Student: The target is a bacterial TusA-related sulfurtransferase: MSEVLEFDEQVDITDKVCPLTFVTAKVAIEELDDGQVLAIRMNDGEPVQNVPRSFKEDGHKILKLNDNEDGTYTLFVRKVEE

The starting antibody Fv is: VH: QVQLKESGPGLVQPSQTLSLTCTVSGFSLTSNSVNWVRQATGRGLEWMGGVSKGGSTLYNSALKSRLTITRDTSKSQVFLKMHSLQSEDTATYYCARPLKQGKYVTQLLDAWGQGTTVTVSS VL: DIQMTQSPASLSASLGETVTIECRASEDIDDDLAWYQQKPGKSPQLLIYNANELETGVPSRFSGSGSGTQYSLKINSLQSEDVASYFCQHGDFDTATFGGGTKLELK

Here is the predicted structure of the unmutated complex.
Amino acid sequence: MSEVLEFDEQVDITDKVCPLTFVTAKVAIEELDDGQVLAIRMNDGEPVQNVPRSFKEDGHKILKLNDNEDGTYTLFVRKVEE
Amino acid sequence: QVQLKESGPGLVQPSQTLSLTCTVSGFSLTSNSVNWVRQATGRGLEWMGGVSKGGSTLYNSALKSRLTITRDTSKSQVFLKMHSLQSEDTATYYCARPLKQGKYVTQLLDAWGQGTTVTVSS
Amino acid sequence: DIQMTQSPASLSASLGETVTIECRASEDIDDDLAWYQQKPGKSPQLLIYNANELETGVPSRFSGSGSGTQYSLKINSLQSEDVASYFCQHGDFDTATFGGGTKLELK
Repeated sequence: MSEVLEFDEQVDITDKVCPLTFVTAKVAIEELDDGQVLAIRMNDGEPVQNVPRSFKEDGHKILKLNDNEDGTYTLFVRKVEE
Repeated sequence: QVQLKESGPGLVQPSQTLSLTCTVSGFSLTSNSVNWVRQATGRGLEWMGGVSKGGSTLYNSALKSRLTITRDTSKSQVFLKMHSLQSEDTATYYCARPLKQGKYVTQLLDAWGQGTTVTVSS
Repeated sequence: DIQMTQSPASLSASLGETVTIECRASEDIDDDLAWYQQKPGKSPQLLIYNANELETGVPSRFSGSGSGTQYSLKINSLQSEDVASYFCQHGDFDTATFGGGTKLELK
């Protein structure tokens, strides 16, 4: 059985442009507790390349990237505290 | 029948730019991504990067500064350009198709081209 | 970056034997792992994805197992056509890292 990935919060950045894309996503994950999951909907292109890298550099765990089949993607990230 | 075929020069000189073409058939570049992987004797397999079905690109960070992947969907072709070649870039270069696994994006590769051997003479 | 350590580097076995090839990841990769077979002079072919799922057309004598940082490819009842190099690979949406390979030969 295919399970839907659970998440604790979600944010949609498809209406943002750099630098608001990664800033909005970073603010959202900073509000979470350790081990909670953020789902981030974003446009294809630069956000898909840059947002996951930024979260990896911050030490969070990238879980999956989901292709929404409408030109957008949903990234699932687990908050990891220092 | 799904096929990928690499083409390009077999011999290049150091500091030159490598240009390779991957021609695909049996699937559409607008619904599938394509990756490049190379295999050097003694260094194994190295993922280089790819282009998504939407046209966005991802690169191996070690190669990013000198690597460009593009495509022409109407010709069913994906292109690799890599500048500043050195002898350690001698390898067989493959294009390959990532596996479709529901909606999850992955770089697990279910179809591979035959490969094209590139020698960088020193 | 995730590192994949594959062992052994080479392996000799007889027809009909069961062989096991190991792959260790530097961190938990949550079953995001594939196994490839590369016969001499050929390109790699996918055998196993998601650690234990058999690709279409692959004989059932191949199986994958493991979790976390430890994964194995098992070949039951070795056949002559199984002479090849085998590679593990971790891959998610933005990276792929291959193991160093295992060359399998007949005794």

Where is the site?

Tutor: It spans the target's strand from K61 to D67, neighboring Y73, a helix bearing P52, and loop residue D44. H: and L: mark the antibody's heavy and light chains, each numbered sequentially; unprefixed residues are the target's. All structures and outcomes here are computed, not measured.

Student: Which direction does predicted binding move with L:F93D?

Tutor: Sharply downward. L:F93, in CDR-L3, rests against P52, I62, L65 and L75. Aspartate yields no reliable pose, probably because a small, charged group suits that hydrophobic patch poorly.

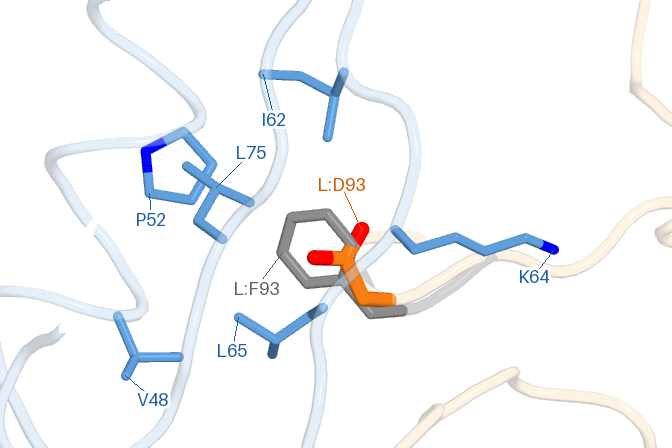
L:F93D overlaid on the earlier pose near P52, I62 and L65, with the old side chain gray, the new orange and target residues blue. The close-ups each come from a single predicted structure, whose polar contacts are dashed; some don't hold up in repeat predictions, and the text doesn't count them.

Student: Would H:V105Q/L:D28G/L:F93H/L:D94N be preferred over the starting design?

Tutor: No, predicted binding is far weaker, with no dependable pose. Originally, H:V105 touches L65 and Y73, L:D28 grazes K61, L:F93 covers its patch, and L:D94 forms a salt bridge with K56. No single substitution can be blamed.

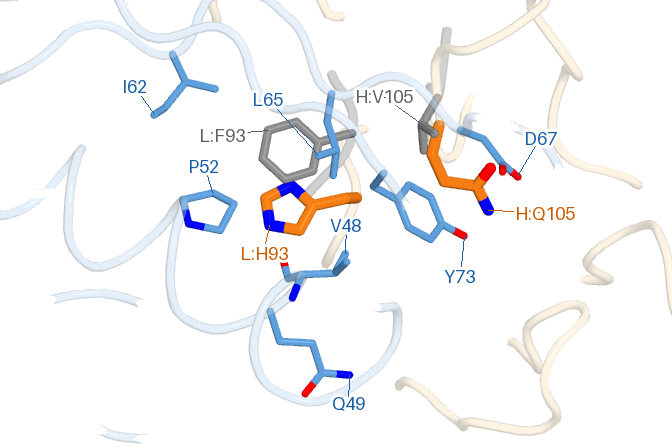
L:F93H and H:V105Q with P52, I62, L65 and Y73.

Student: Does H:Y104E leave predicted affinity intact?

Tutor: It actually increases, making this the current lead. The CDR-H3 tyrosine lay against K64 and N66; glutamate only brushes them and L65, and the L:D32 salt bridge to K64 disappears. An acid near K64 may help, but the contacts don't explain the gain.

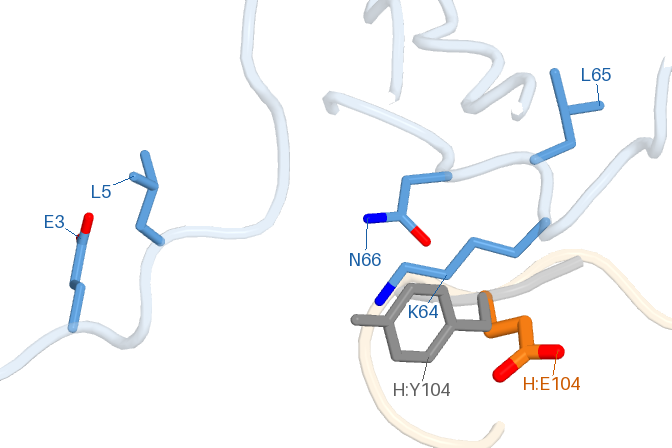
H:Y104E beside K64, L65 and N66.

Student: Which way does H:S56K move binding?

Tutor: Downward, in the prediction. This CDR-H2 serine hydrogen-bonds to D44, whereas lysine lies against G45 and Q49. Whether that exchange causes the drop is unclear.

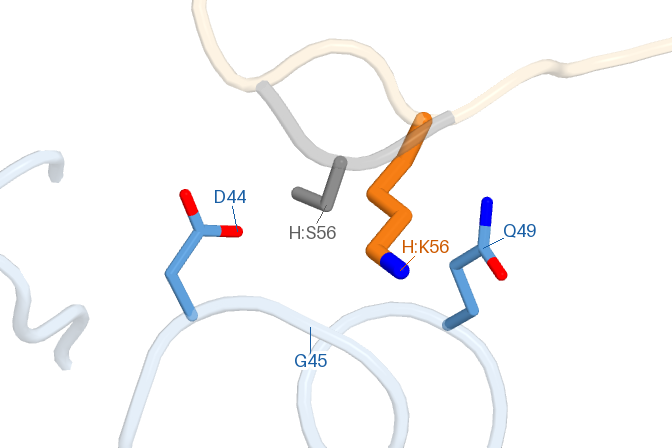
H:S56K near D44, G45 and Q49.

Student: Would H:L58Y/H:K103F/H:E104G/L:E55R be preferred over the current lead?

Tutor: No, it is predicted to bind much worse and cannot be placed reliably. H:L58 and L:E55 had no stable contacts, while H:K103 touched N66 and bonded to D67's backbone, and H:E104 grazed the strand. Disturbing CDR-H3 is a plausible but unisolated cause.

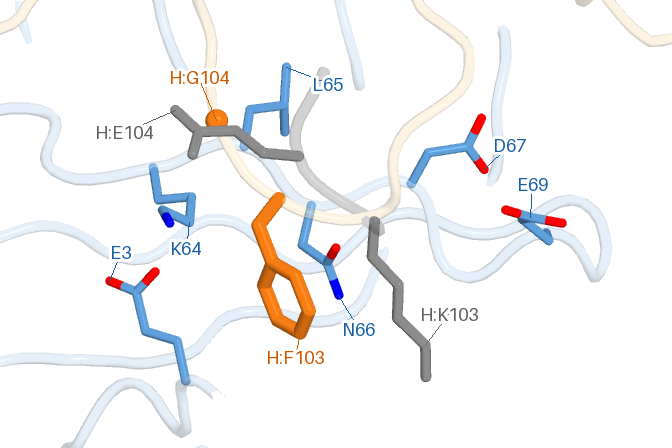
H:K103F and H:E104G along K64, N66 and D67.

Student: Does affinity survive H:G54K?

Tutor: No, computed affinity drops. The CDR-H2 glycine skims D44, and lysine finds no lasting partner despite the nearby acids. Perhaps the loop needs glycine's flexibility.

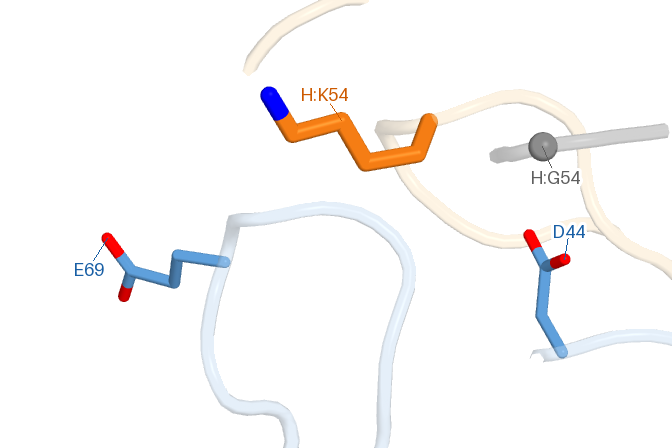
H:G54K near D44 and E69.

Student: Where does binding go with L:F93H alone?

Tutor: Downward, by prediction. Histidine keeps I62 and L65 but loses P52 and L75, and the L:D94 bridge to K56 goes too. A smaller, more polar ring seems to cover the patch less well.

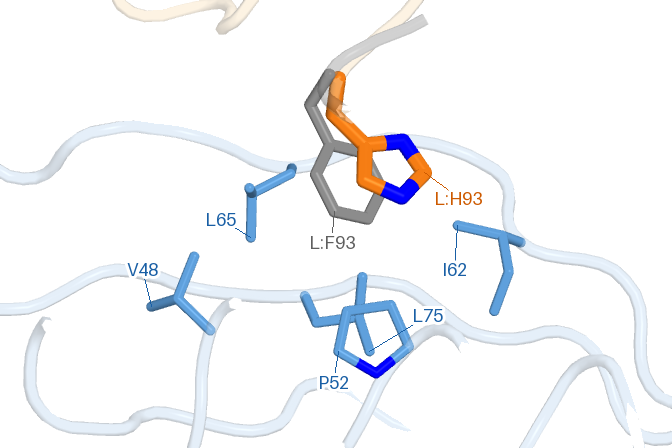
L:F93H facing P52, I62, L65 and L75.

Student: Would H:V105L be favored over the current lead?

Tutor: No, the lead is predicted to bind far better. Leucine retains this CDR-H3 valine's backbone hydrogen bond to L65 and its packing on L65 and Y73, and also touches D67. The contacts don't explain the loss; possibly valine's branching next to the backbone favors strand pairing.

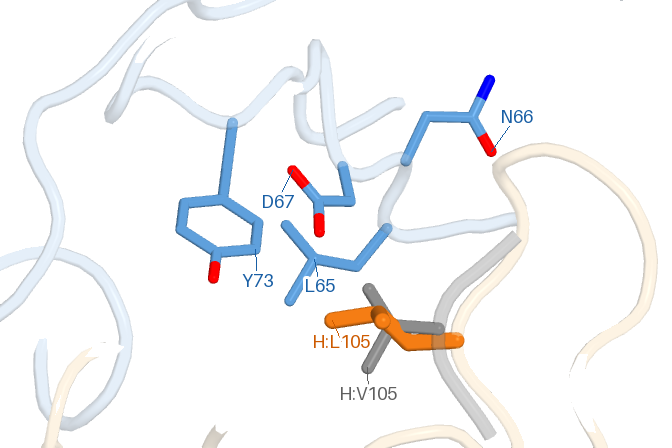
H:V105L against L65, D67 and Y73.

Student: Does H:S56Y leave affinity intact?

Tutor: Yes, predicted affinity is about the same, so the lead stays. Tyrosine trades the D44 hydrogen bond for contact with G45, suggesting that bond is dispensable.

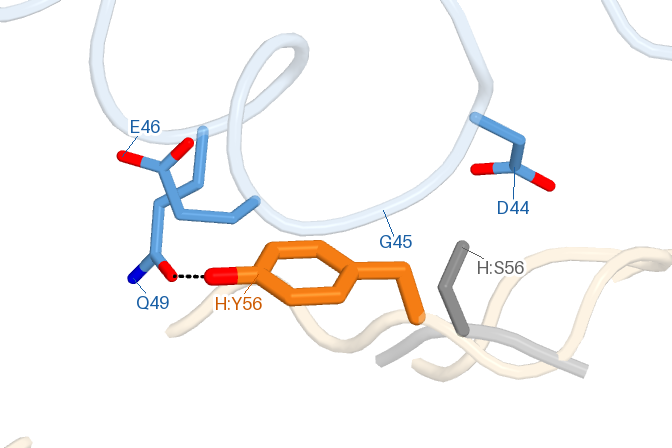
H:S56Y beside D44 and G45.

Student: Which direction does binding move with H:S52H?

Tutor: Nowhere much; the prediction stays flat. Serine in CDR-H2 hardly reaches D44, while histidine packs against Y73 and hydrogen-bonds to it. The added contact brings no evident benefit, and serine stays.

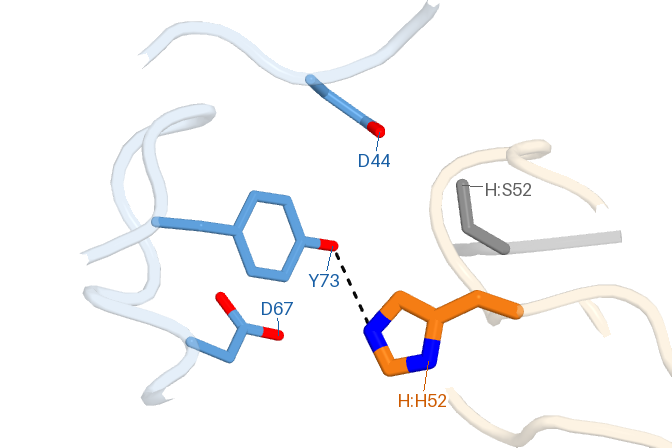
H:S52H near D44 and Y73.

Student: Would L:F93S be preferred for engaging the target?

Tutor: No, predicted binding is far poorer, without a credible pose. Serine is uncharged, so losing the ring's coverage of P52, I62, L65 and L75 appears damaging in itself.

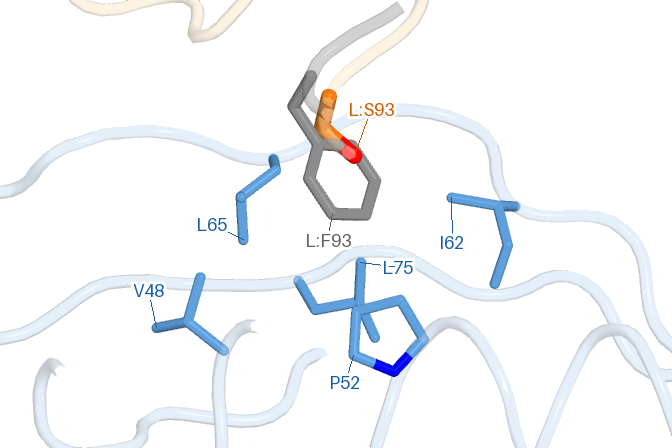
L:F93S opposite P52, I62, L65 and L75.

Student: Does L:D94G preserve affinity?

Tutor: No, modelled affinity falls. Glycine gives up the K56 salt bridge and makes no consistent contact. L:F93 newly touches K64, which apparently doesn't compensate.

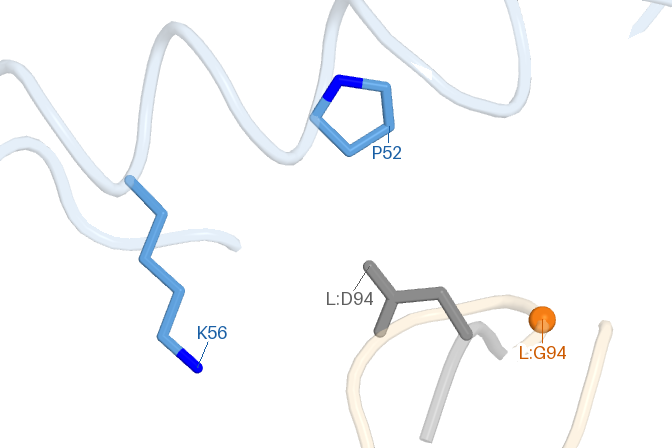
L:D94G near P52 and K56.

Student: Which way does binding go with H:S56H?

Tutor: It is predicted to stay about level, leaving the lead unchanged. Like tyrosine, histidine leans on G45 instead of bonding to D44.

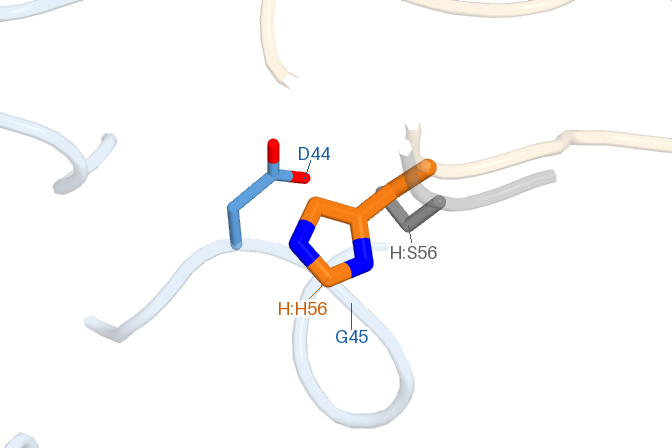
H:S56H next to D44 and G45.

Student: Would H:K103F alone be preferred over the current lead?

Tutor: No, the lead is expected to bind better. The backbone bond to D67 survives, but side-chain packing moves from N66 to D67 and E69. That acidic surface probably suits lysine better than a hydrophobic ring.

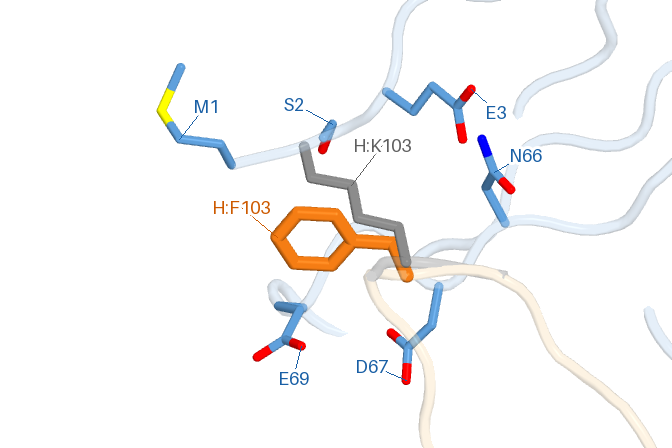
H:K103F with N66, D67 and E69.

Student: Does H:K53Q leave affinity intact?

Tutor: Predicted affinity actually rises, and this becomes the current lead, retaining H:E104. The CDR-H2 salt bridge to D67 becomes a hydrogen bond, and H:S52 gains one to Y73. A neutral amide may be easier to bury here than a charge.

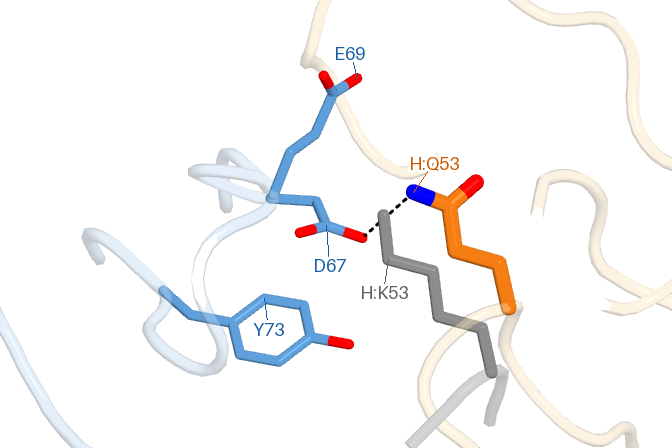
H:K53Q near D67, E69 and Y73.

Student: Where does binding move with L:F93Y?

Tutor: Essentially nowhere in the prediction, so this round keeps phenylalanine. Tyrosine loses L75 but holds P52, I62 and L65, suggesting that a six-membered aromatic ring is what matters.

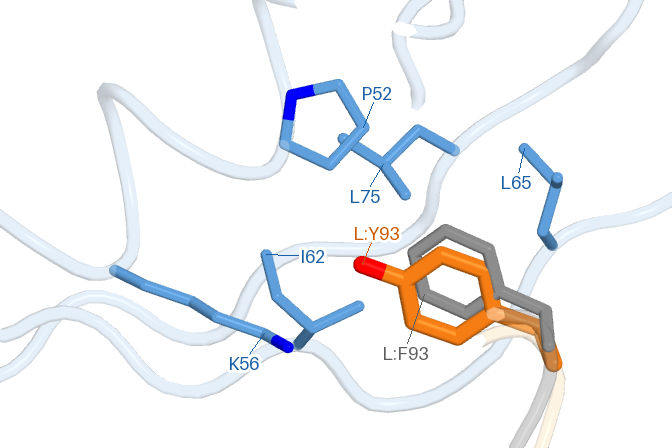
L:F93Y against P52, I62 and L65, near L75.

Student: Would H:S56R/H:V105I/L:D30G/L:F93Y be preferred over the current lead?

Tutor: Yes, it is predicted to bind better and takes the lead. H:R56 exchanges the D44 bond for packing on V48. H:I105, branched like valine, keeps the L65 backbone bond and contacts with L65, D67 and Y73. L:Y93 again holds P52, I62 and L65, and position L:30 in CDR-L1 has no stable contact either way.

The pose shifts, dropping the hydrogen bonds from H:S52 to Y73 and H:T57 to Q49, but also separating the like charges of framework H:K64 and target R53. No substitution can be credited individually.

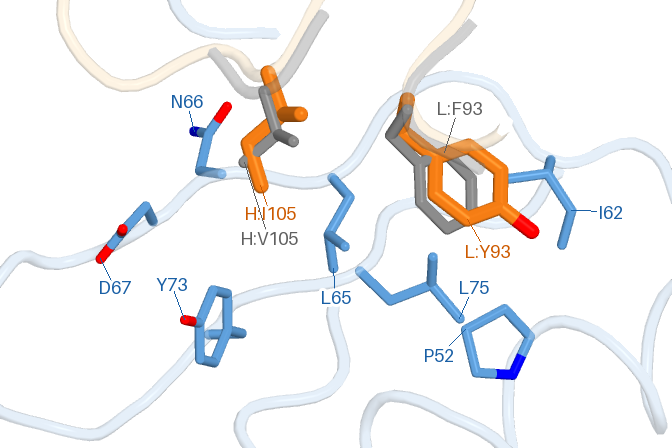
L:F93Y and H:V105I with P52, I62, L65 and Y73.

Student: Which design is best overall?

Tutor: That last one, carrying H:K53Q/H:S56R/H:Y104E/H:V105I/L:D30G/L:F93Y. It has a confidently modelled interface and is predicted to bind far better than the start: VH: QVQLKESGPGLVQPSQTLSLTCTVSGFSLTSNSVNWVRQATGRGLEWMGGVSQGGRTLYNSALKSRLTITRDTSKSQVFLKMHSLQSEDTATYYCARPLKQGKEITQLLDAWGQGTTVTVSS VL: DIQMTQSPASLSASLGETVTIECRASEDIGDDLAWYQQKPGKSPQLLIYNANELETGVPSRFSGSGSGTQYSLKINSLQSEDVASYFCQHGDYDTATFGGGTKLELK

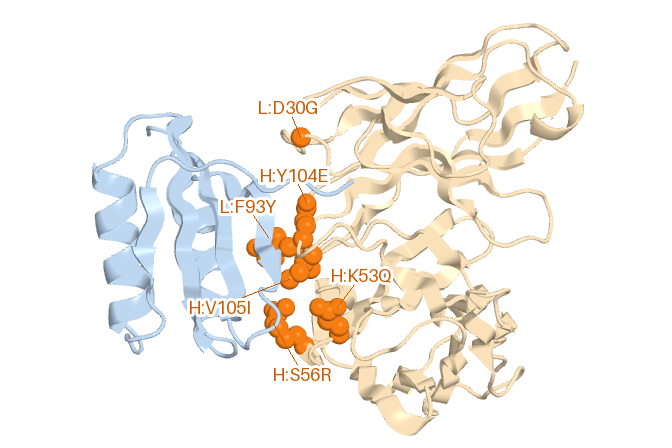
The final complex, with target pale blue, binder pale orange and side chains differing from the start as orange spheres.

Student: What does this target want from a binder?

Tutor: The predictions favor CDR-H3 pairing with the target's strand through backbone bonds from H:103 to D67 and H:105 to L65. They favor lysine at H:103, glutamate at H:104 beside K64, and valine or, at least in combination, isoleucine at H:105. The patch formed by P52, I62 and L65 calls for phenylalanine or tyrosine at L:93, and D67 for glutamine at H:53. In the final model, H:K100 also forms a salt bridge with E69, and L:D28 a backbone hydrogen bond with K61.

They also favor keeping H:G54 and L:D94, although the K56 bridge is not among the final design's main contacts. H:56 is more permissive. Avoid aspartate, serine or histidine at L:93, leucine at H:105, phenylalanine at H:103, and lysine at H:54 or H:56.